Interviewer: The target is the AraC effector-binding domain-containing protein from Paenibacillus dendritiformis.

Target sequence: MEGSIVTKGEFKIVGMGWTGPFSAAPAIPSLWQEFAERVNEIEYRIHPFQFVAASHDRPTDFTYYIGVEVSDWGQLPDGMIGLTIPTQRYARFTCTGPMAQVSDFYVRCFDWIRQEGYEKNNAVLGLESYDQRYHPAIDDPDRETNEFEIYIPLQS

Starting minibinder: QSLASFFKSNGLGKLLLIRALYFFFSGNDDVADAVEEFFDEFQAADDEEAEEILNEFLKKIKR

Here is the predicted structure of the unmutated complex.
């Protein structure tokens, strides 16, 4: 397992947000489907095939955003929000393979962070970056060629 | 689809579960071991047992 330390500069997304208890997480695939159907309503999208998922875990619930990077929020479509993701240091990992293996991959990512002497920052959003290599709402999760990035935010 | 089935078999469900485990076990002396033990037991369980394991976890994190 090999990660890289990156600082992502501040960027903007337009997307949809959801907050709920972990037991309600099965609603998230429907959020992906709705967002995928409506993404063409967004005016200033920079990267035509990329999606960003952003999340924050809390003791009682979590928030999950699905969005696309924009140069400007513009006029937000009904039911969508604009976010500014601040400059933040992350451990970045490229996950390759079927989603059946994602849990083992995530374990190795956290092992790498610990072994390299870093600590996850639970106070800020974690990110996943998706593109043509794997779209969570459309693509077959069992493909060996599926690929996406995980960004685990780090303590300063 | 049952809640356990979502977390056992759905790709997004698997990602969401493993991330939650790391968040909630972060106070343990060895977070990685605690997460791996839970996940291995959960994945190896039959459907009924997996629901019980998951429901016990969800009770612990509820506030």
């Amino acid at each position: 397992m090999e990660g890289s330390i990156v600082t992502k500069g501040e960027f903007k997304i337009v997307g949809m947000g959801w907050t709920g208890p972990f037991s309600a997480a099965p609603a998230i695939p429907s959020l992906w489907q709705e967002f995928a159907e409506r993404v063409n309503e967004i005016e200033y999208r920079i990267h035509p095939f990329q999606f960003v998922a952003a999340s924050h875990d809390r003791p009682t619930d979590f928030t999950y955003y699905i969005g696309v990077e924009v140069s400007d929020w513009g006029q937000l479509p009904d039911g969508m929000i604009g976010l500014t993701i601040p400059t933040q240091r992350y451990a970045r990992f490229t996950c390759t393979g079927p989603m059946a293996q994602v849990s083992d991959f995530y374990v190795r990512c956290f092992d790498w962070i610990r072994q390299e002497g870093y600590e996850k920052n639970n106070a800020v959003l974690g990110l996943e970056s998706y593109d043509q290599r794997y779209h969570p709402a459309i693509d077959d999760p069992d493909r060996e060629t599926n690929e996406f990035e995980i960004y685990i935010p780090l303590q300063s | 689809q049952s809640l356990a089935s979502f977390f056992k078999s759905n790709g997004l469900g698997k990602l969401l579960l493993i991330r939650a485990l790391y968040f909630f076990f972060s106070g343990n002396d060895d977070v990685a071991d605690a997460v791996e033990e839970f996940f291995d037991e959960f994945q190896a369980a039959d459907d009924e047992e997996a629901e019980e394991i998951l429901n016990e976890f969800l009770k612990k994190i509820k506030r």

Designer: None of these binders has been made or tested; all structures and binding effects are predictions.

Interviewer: What is the net effect on binding of the binder changes F7Y and K14I?

Designer: A predicted loss. Binder position 7 trades packing against target F22 and A25 for a hydrogen bond to the F22 backbone. Binder K14 rests on target A100, whereas isoleucine only grazes that area. The starting design remains the parent.

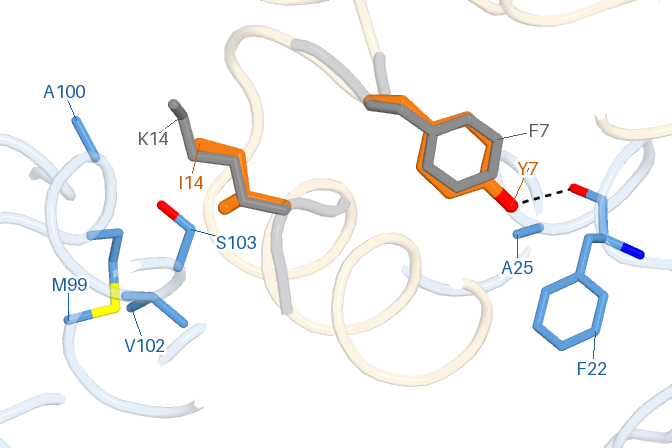
K14I and F7Y near target F22, A25 and A100, with old side chains gray, new ones orange and target residues blue. Each close-up shows one of several predicted models, with close polar atoms joined by dashes; only those that persist from model to model count as bonds in the text.

Interviewer: Suppose L12Q and E36Y are present. Is this a poorer binder?

Designer: Yes, it is predicted to be poorer. Binder Q12 hydrogen-bonds to target Y64 but gives up leucine's hydrophobic contact with W32 and P136. E36Y removes a negative charge near target D111, yet loosens contact with V107.

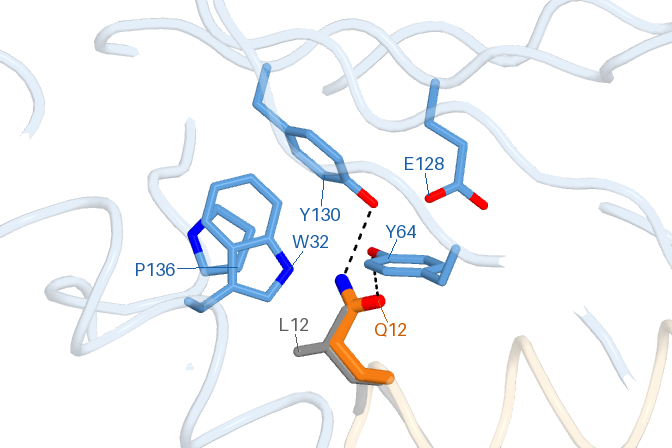
L12Q among target W32, Y64 and P136.

Interviewer: Are I18V, F23L and E36R favourable together?

Designer: Yes, favourable in the prediction, and this mutant becomes the parent. Binder R36 turns likely repulsion from target D111 into a salt bridge, a plausible contributor, though not isolated. Binder L23 keeps phenylalanine's partners, while the smaller V18 retains target S103 and Y106 but loses V107.

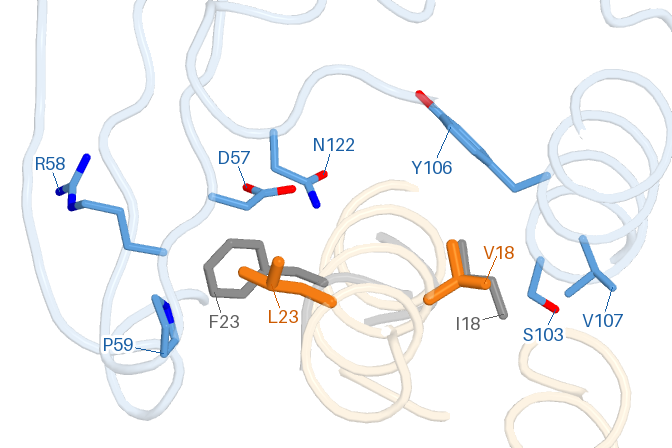
F23L and I18V with target D57, P59, S103 and Y106.

Interviewer: What do F7L and L23T do to this new parent's binding?

Designer: No net effect is predicted, so the parent stays. Binder position 7 switches from target A25 to F22. The shorter binder T23 keeps target R58 and P59 but lets go of D57 and N122.

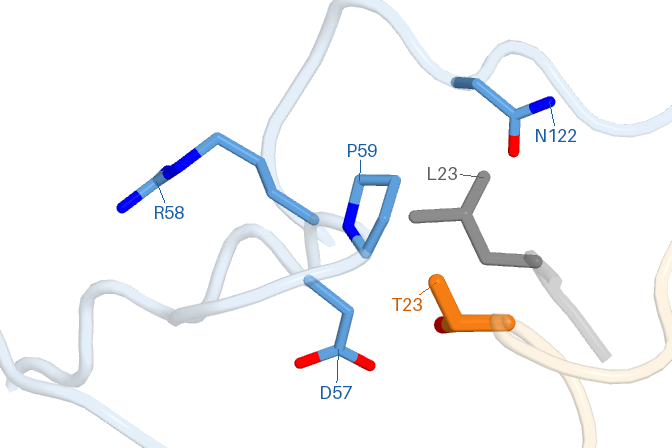
L23T beside target D57, R58, P59 and N122.

Interviewer: Would D30V, K62Q and R63E make a poorer binder?

Designer: Yes, a poorer one, as modelled. Binder position 30 has no lasting target contact, and positions 62 and 63 at most brush target T60. The contacts don't explain this loss.

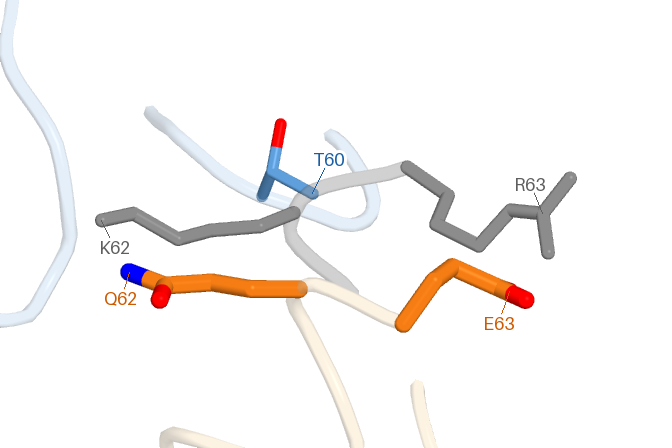
K62Q and R63E near target T60.

Interviewer: Is the mutant with R19K, L23H and R63V favourable?

Designer: No, it is computed to be unfavourable. Binder R19 forms salt bridges with target D57 and E128; lysine, with its smaller charged group, keeps only the E128 bridge. Binder H23 merely skims target D57 through P59, and binder V63 loses a faint contact with target T60.

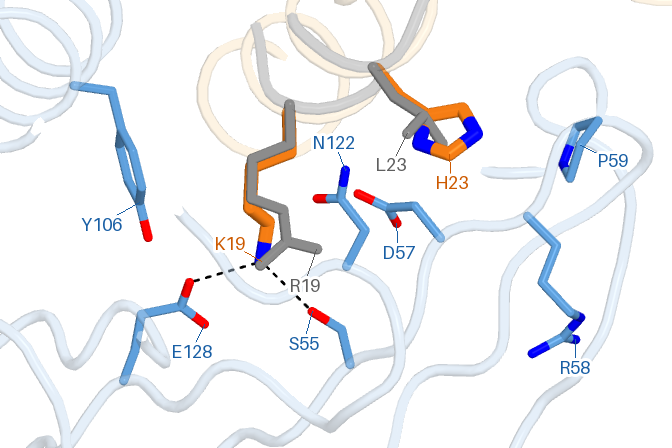
R19K and L23H with target S55, D57, P59 and E128.

Interviewer: What is the net effect of F6I with L12M?

Designer: A large predicted loss. The binder's F6 ring spans target A25, P26 and P29, while isoleucine reaches only P26. Binder M12 leaves target W32 for Y64, Y130 and P136. The salt bridge to target D111 also disappears.

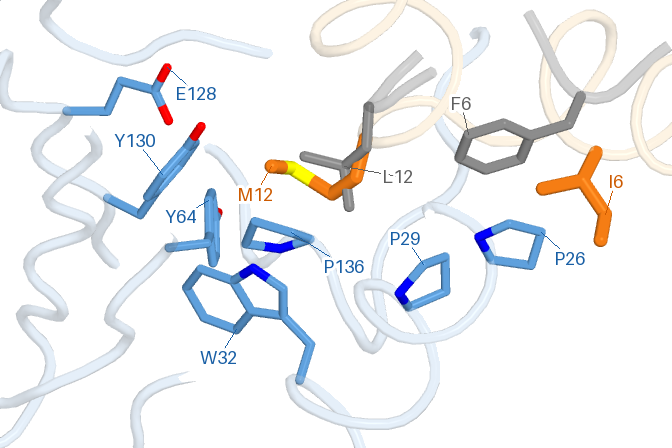
L12M and F6I near target P26, P29, W32 and Y64.

Interviewer: Suppose the parent carries F6E, L15I and D29E. Does binding suffer?

Designer: Yes, predicted binding is far poorer, and the binder shifts on the target. Binder E6 brings charge to a nonpolar patch, keeping only target P26. Binder I15 loosens leucine's fit against target V102, Y106, E128 and F148, perhaps because it branches closer to the backbone. Binder position 29 stays outside the interface.

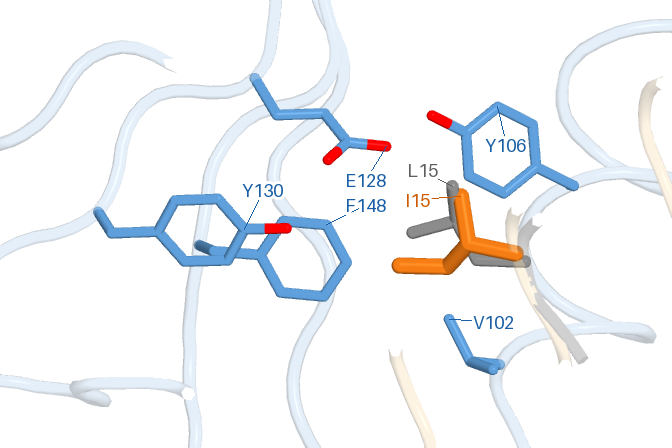
L15I among target V102, Y106, E128 and F148.

Interviewer: Do F6W, L23R and R36S favour binding?

Designer: No, the prediction is unfavourable. Binder W6 preserves the ring's contacts and R23 hydrogen-bonds to the target's D57 backbone. However, binder S36 cannot form the salt bridge with target D111, and binder L12 slips off target W32.

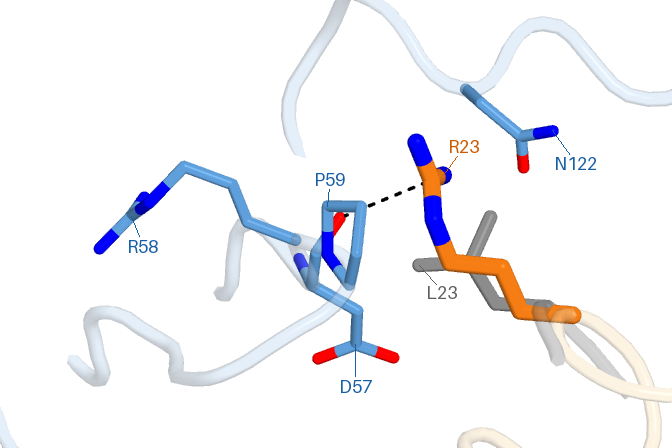
L23R beside target D57, R58, P59 and N122.

Interviewer: How does binding change overall with S26E and A32I?

Designer: A large gain is predicted, and both changes enter the parent. Binder E26 hydrogen-bonds to target N122, where serine has no stable partner. Binder A32 hardly reaches the target, but isoleucine lies against V107, F110, D111 and R114. Both longer side chains appear to extend the interface, so neither gets sole credit.

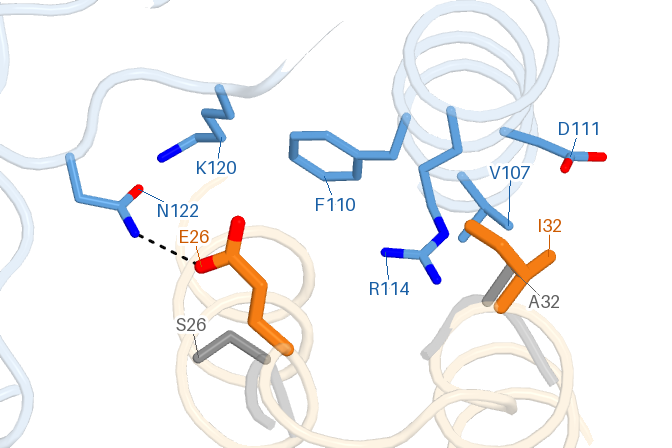
A32I and S26E with target V107, F110, R114 and N122.

Interviewer: Would adding K14L and L16T weaken binding?

Designer: No, it is expected to be about as good, and the parent stays. Binder L14 keeps target A100 and V102 and adds S103. Binder T16 exchanges target I28 and Y64 for F22 and A25, possibly an even trade.

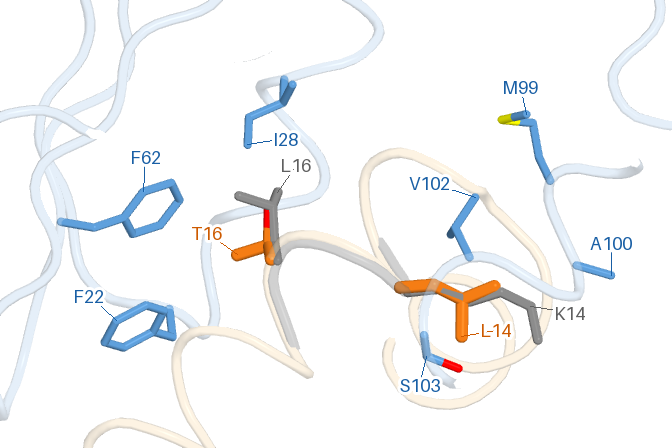
L16T and K14L near target F22, F62, A100 and V102.

Interviewer: Is R19H with A20W a favourable pair?

Designer: No, strongly unfavourable in the prediction. Binder H19 hydrogen-bonds to target D57 and Y106, but this shorter, mostly neutral residue loses arginine's salt bridges. Binder W20 keeps target F22 and adds T60 and a hydrogen bond to the R58 backbone, so added contacts alone do not ensure a gain.

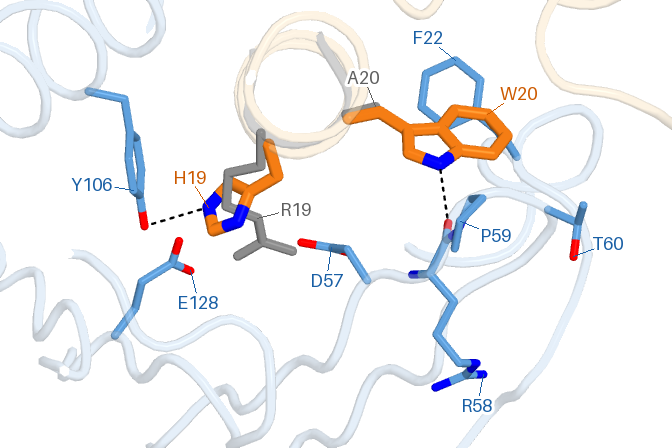
R19H and A20W with target F22, D57, R58 and E128.

Interviewer: What is the net effect of L16I, F39L and K62A?

Designer: A predicted gain, making this mutant the parent. Binder I16 keeps target I28 and F62 and swaps Y64 for F22 and A25, which may suit this hydrophobic patch better. Binder L39 eases away from target S103, and binder position 62 still only grazes target T60. Their separate contributions are unknown.

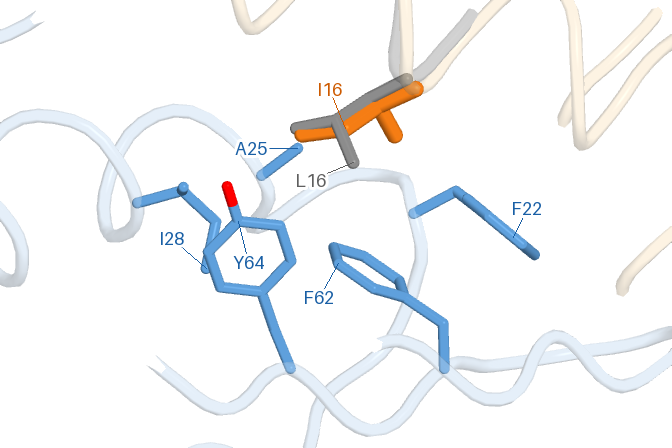
L16I among target F22, A25, I28, F62 and Y64.

Interviewer: Suppose F6Y and Y22L are present. Is binding poorer?

Designer: No, it is modelled as about the same, and neither is kept. Binder Y6 covers the same patch as phenylalanine. Binder L22 holds on to target F110 while trading R114 and K120 for Y106.

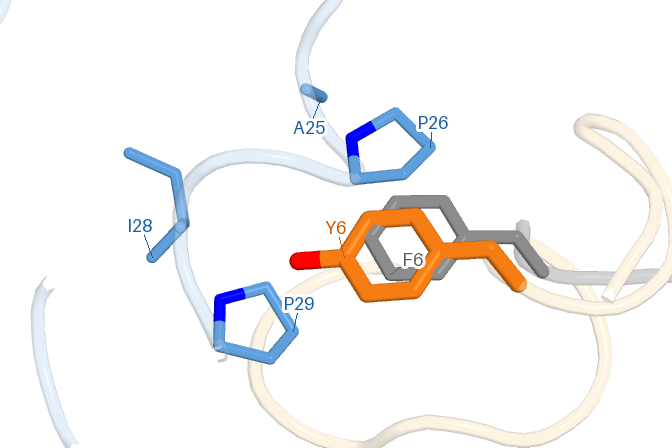
F6Y beside target A25, P26 and P29.

Interviewer: Are F6T, L12F and K14N favourable?

Designer: No, they are predicted to be unfavourable. Binder F12 adds target I28, but the small binder T6 loses target A25 and P29. Binder N14 lacks the hydrogen bond that lysine makes to the target's A100 backbone in this parent.

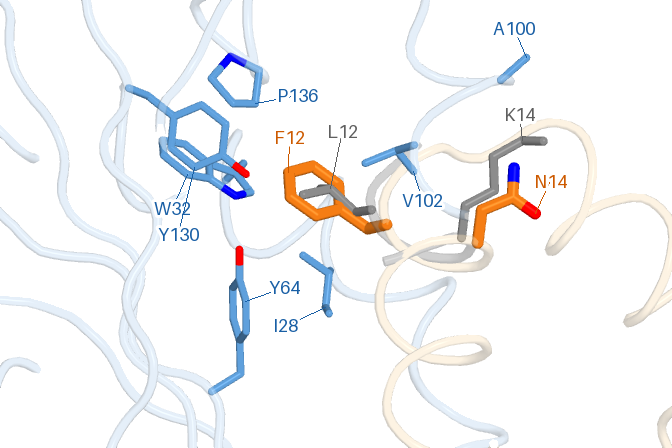
L12F and K14N near target I28, W32, A100 and V102.

Interviewer: Where do K14I, A20D and L39F leave binding?

Designer: At a large computed loss. Binder D20 still meets target F22, but places a negative charge near D57, probably causing repulsion. Binder I14 moves to target M99 and loses the A100 hydrogen bond, while binder F39 regains target S103.

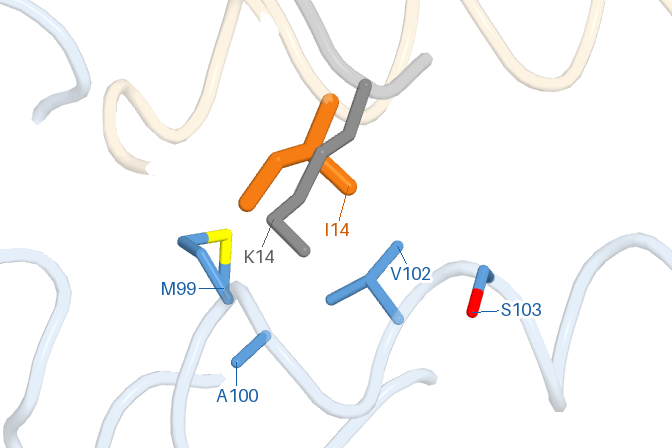
K14I with target M99, A100 and V102.

Interviewer: Would L12F, K14Y and E26G give a poorer binder?

Designer: Yes, a far poorer one by prediction. Binder F12 again adds target I28, but binder Y14 replaces the hydrogen bond to target A100 with packing. Binder G26 loses the bond to target N122, and glycine may also destabilize its helix.

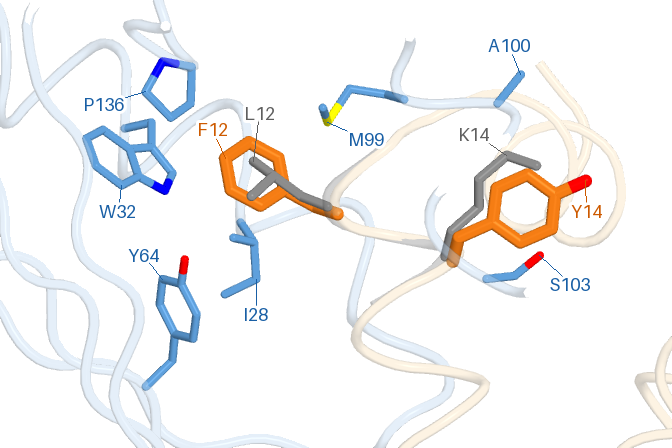
L12F and K14Y near target I28, W32, A100 and S103.

Interviewer: Which design is best overall?

Designer: The one carrying L16I, I18V, F23L, S26E, A32I, E36R, F39L and K62A. It is predicted to bind far better than the start, with a confidently modelled interface.

Final sequence: QSLASFFKSNGLGKLILVRALYLFFEGNDDVIDAVREFLDEFQAADDEEAEEILNEFLKKIAR

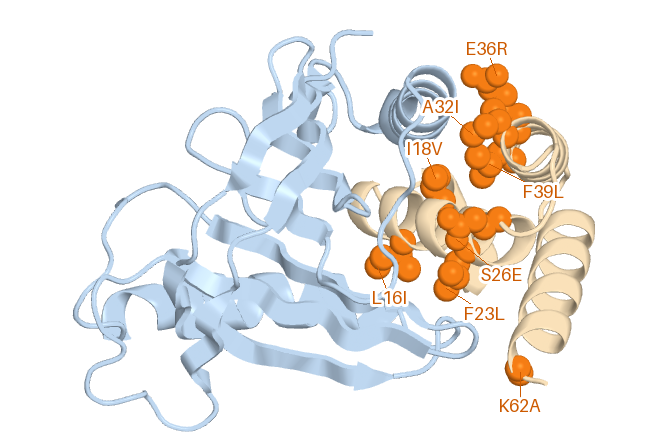
The final complex, with the target pale blue, the binder pale orange and side chains that differ from the start as orange spheres.

Interviewer: What does this target want from a binder?

Designer: Because the changes come in groups, these preferences are inferences. The predictions favour a hydrophobic face: a binder phenylalanine or tyrosine at position 6 over target A25, P26 and P29, binder L12 against target W32, binder L15 against target V102 and Y106, and binder I16 against target F22, I28 and F62. Binder V18, L23 and I32 extend that face, with I32 reaching target F110 and R114.

Among polar residues, they favour binder R19 pairing with target D57 and E128, binder R36 pairing with target D111, and binder E26 hydrogen-bonding to target N122. Lysine suits binder position 14, although leucine appears tolerable.

The predictions argue against losing the ring at binder position 6, replacing L12 or R19, or putting glycine at 26. They favour keeping binder position 20 small and uncharged, and keeping acidic side chains away from target D57 and D111.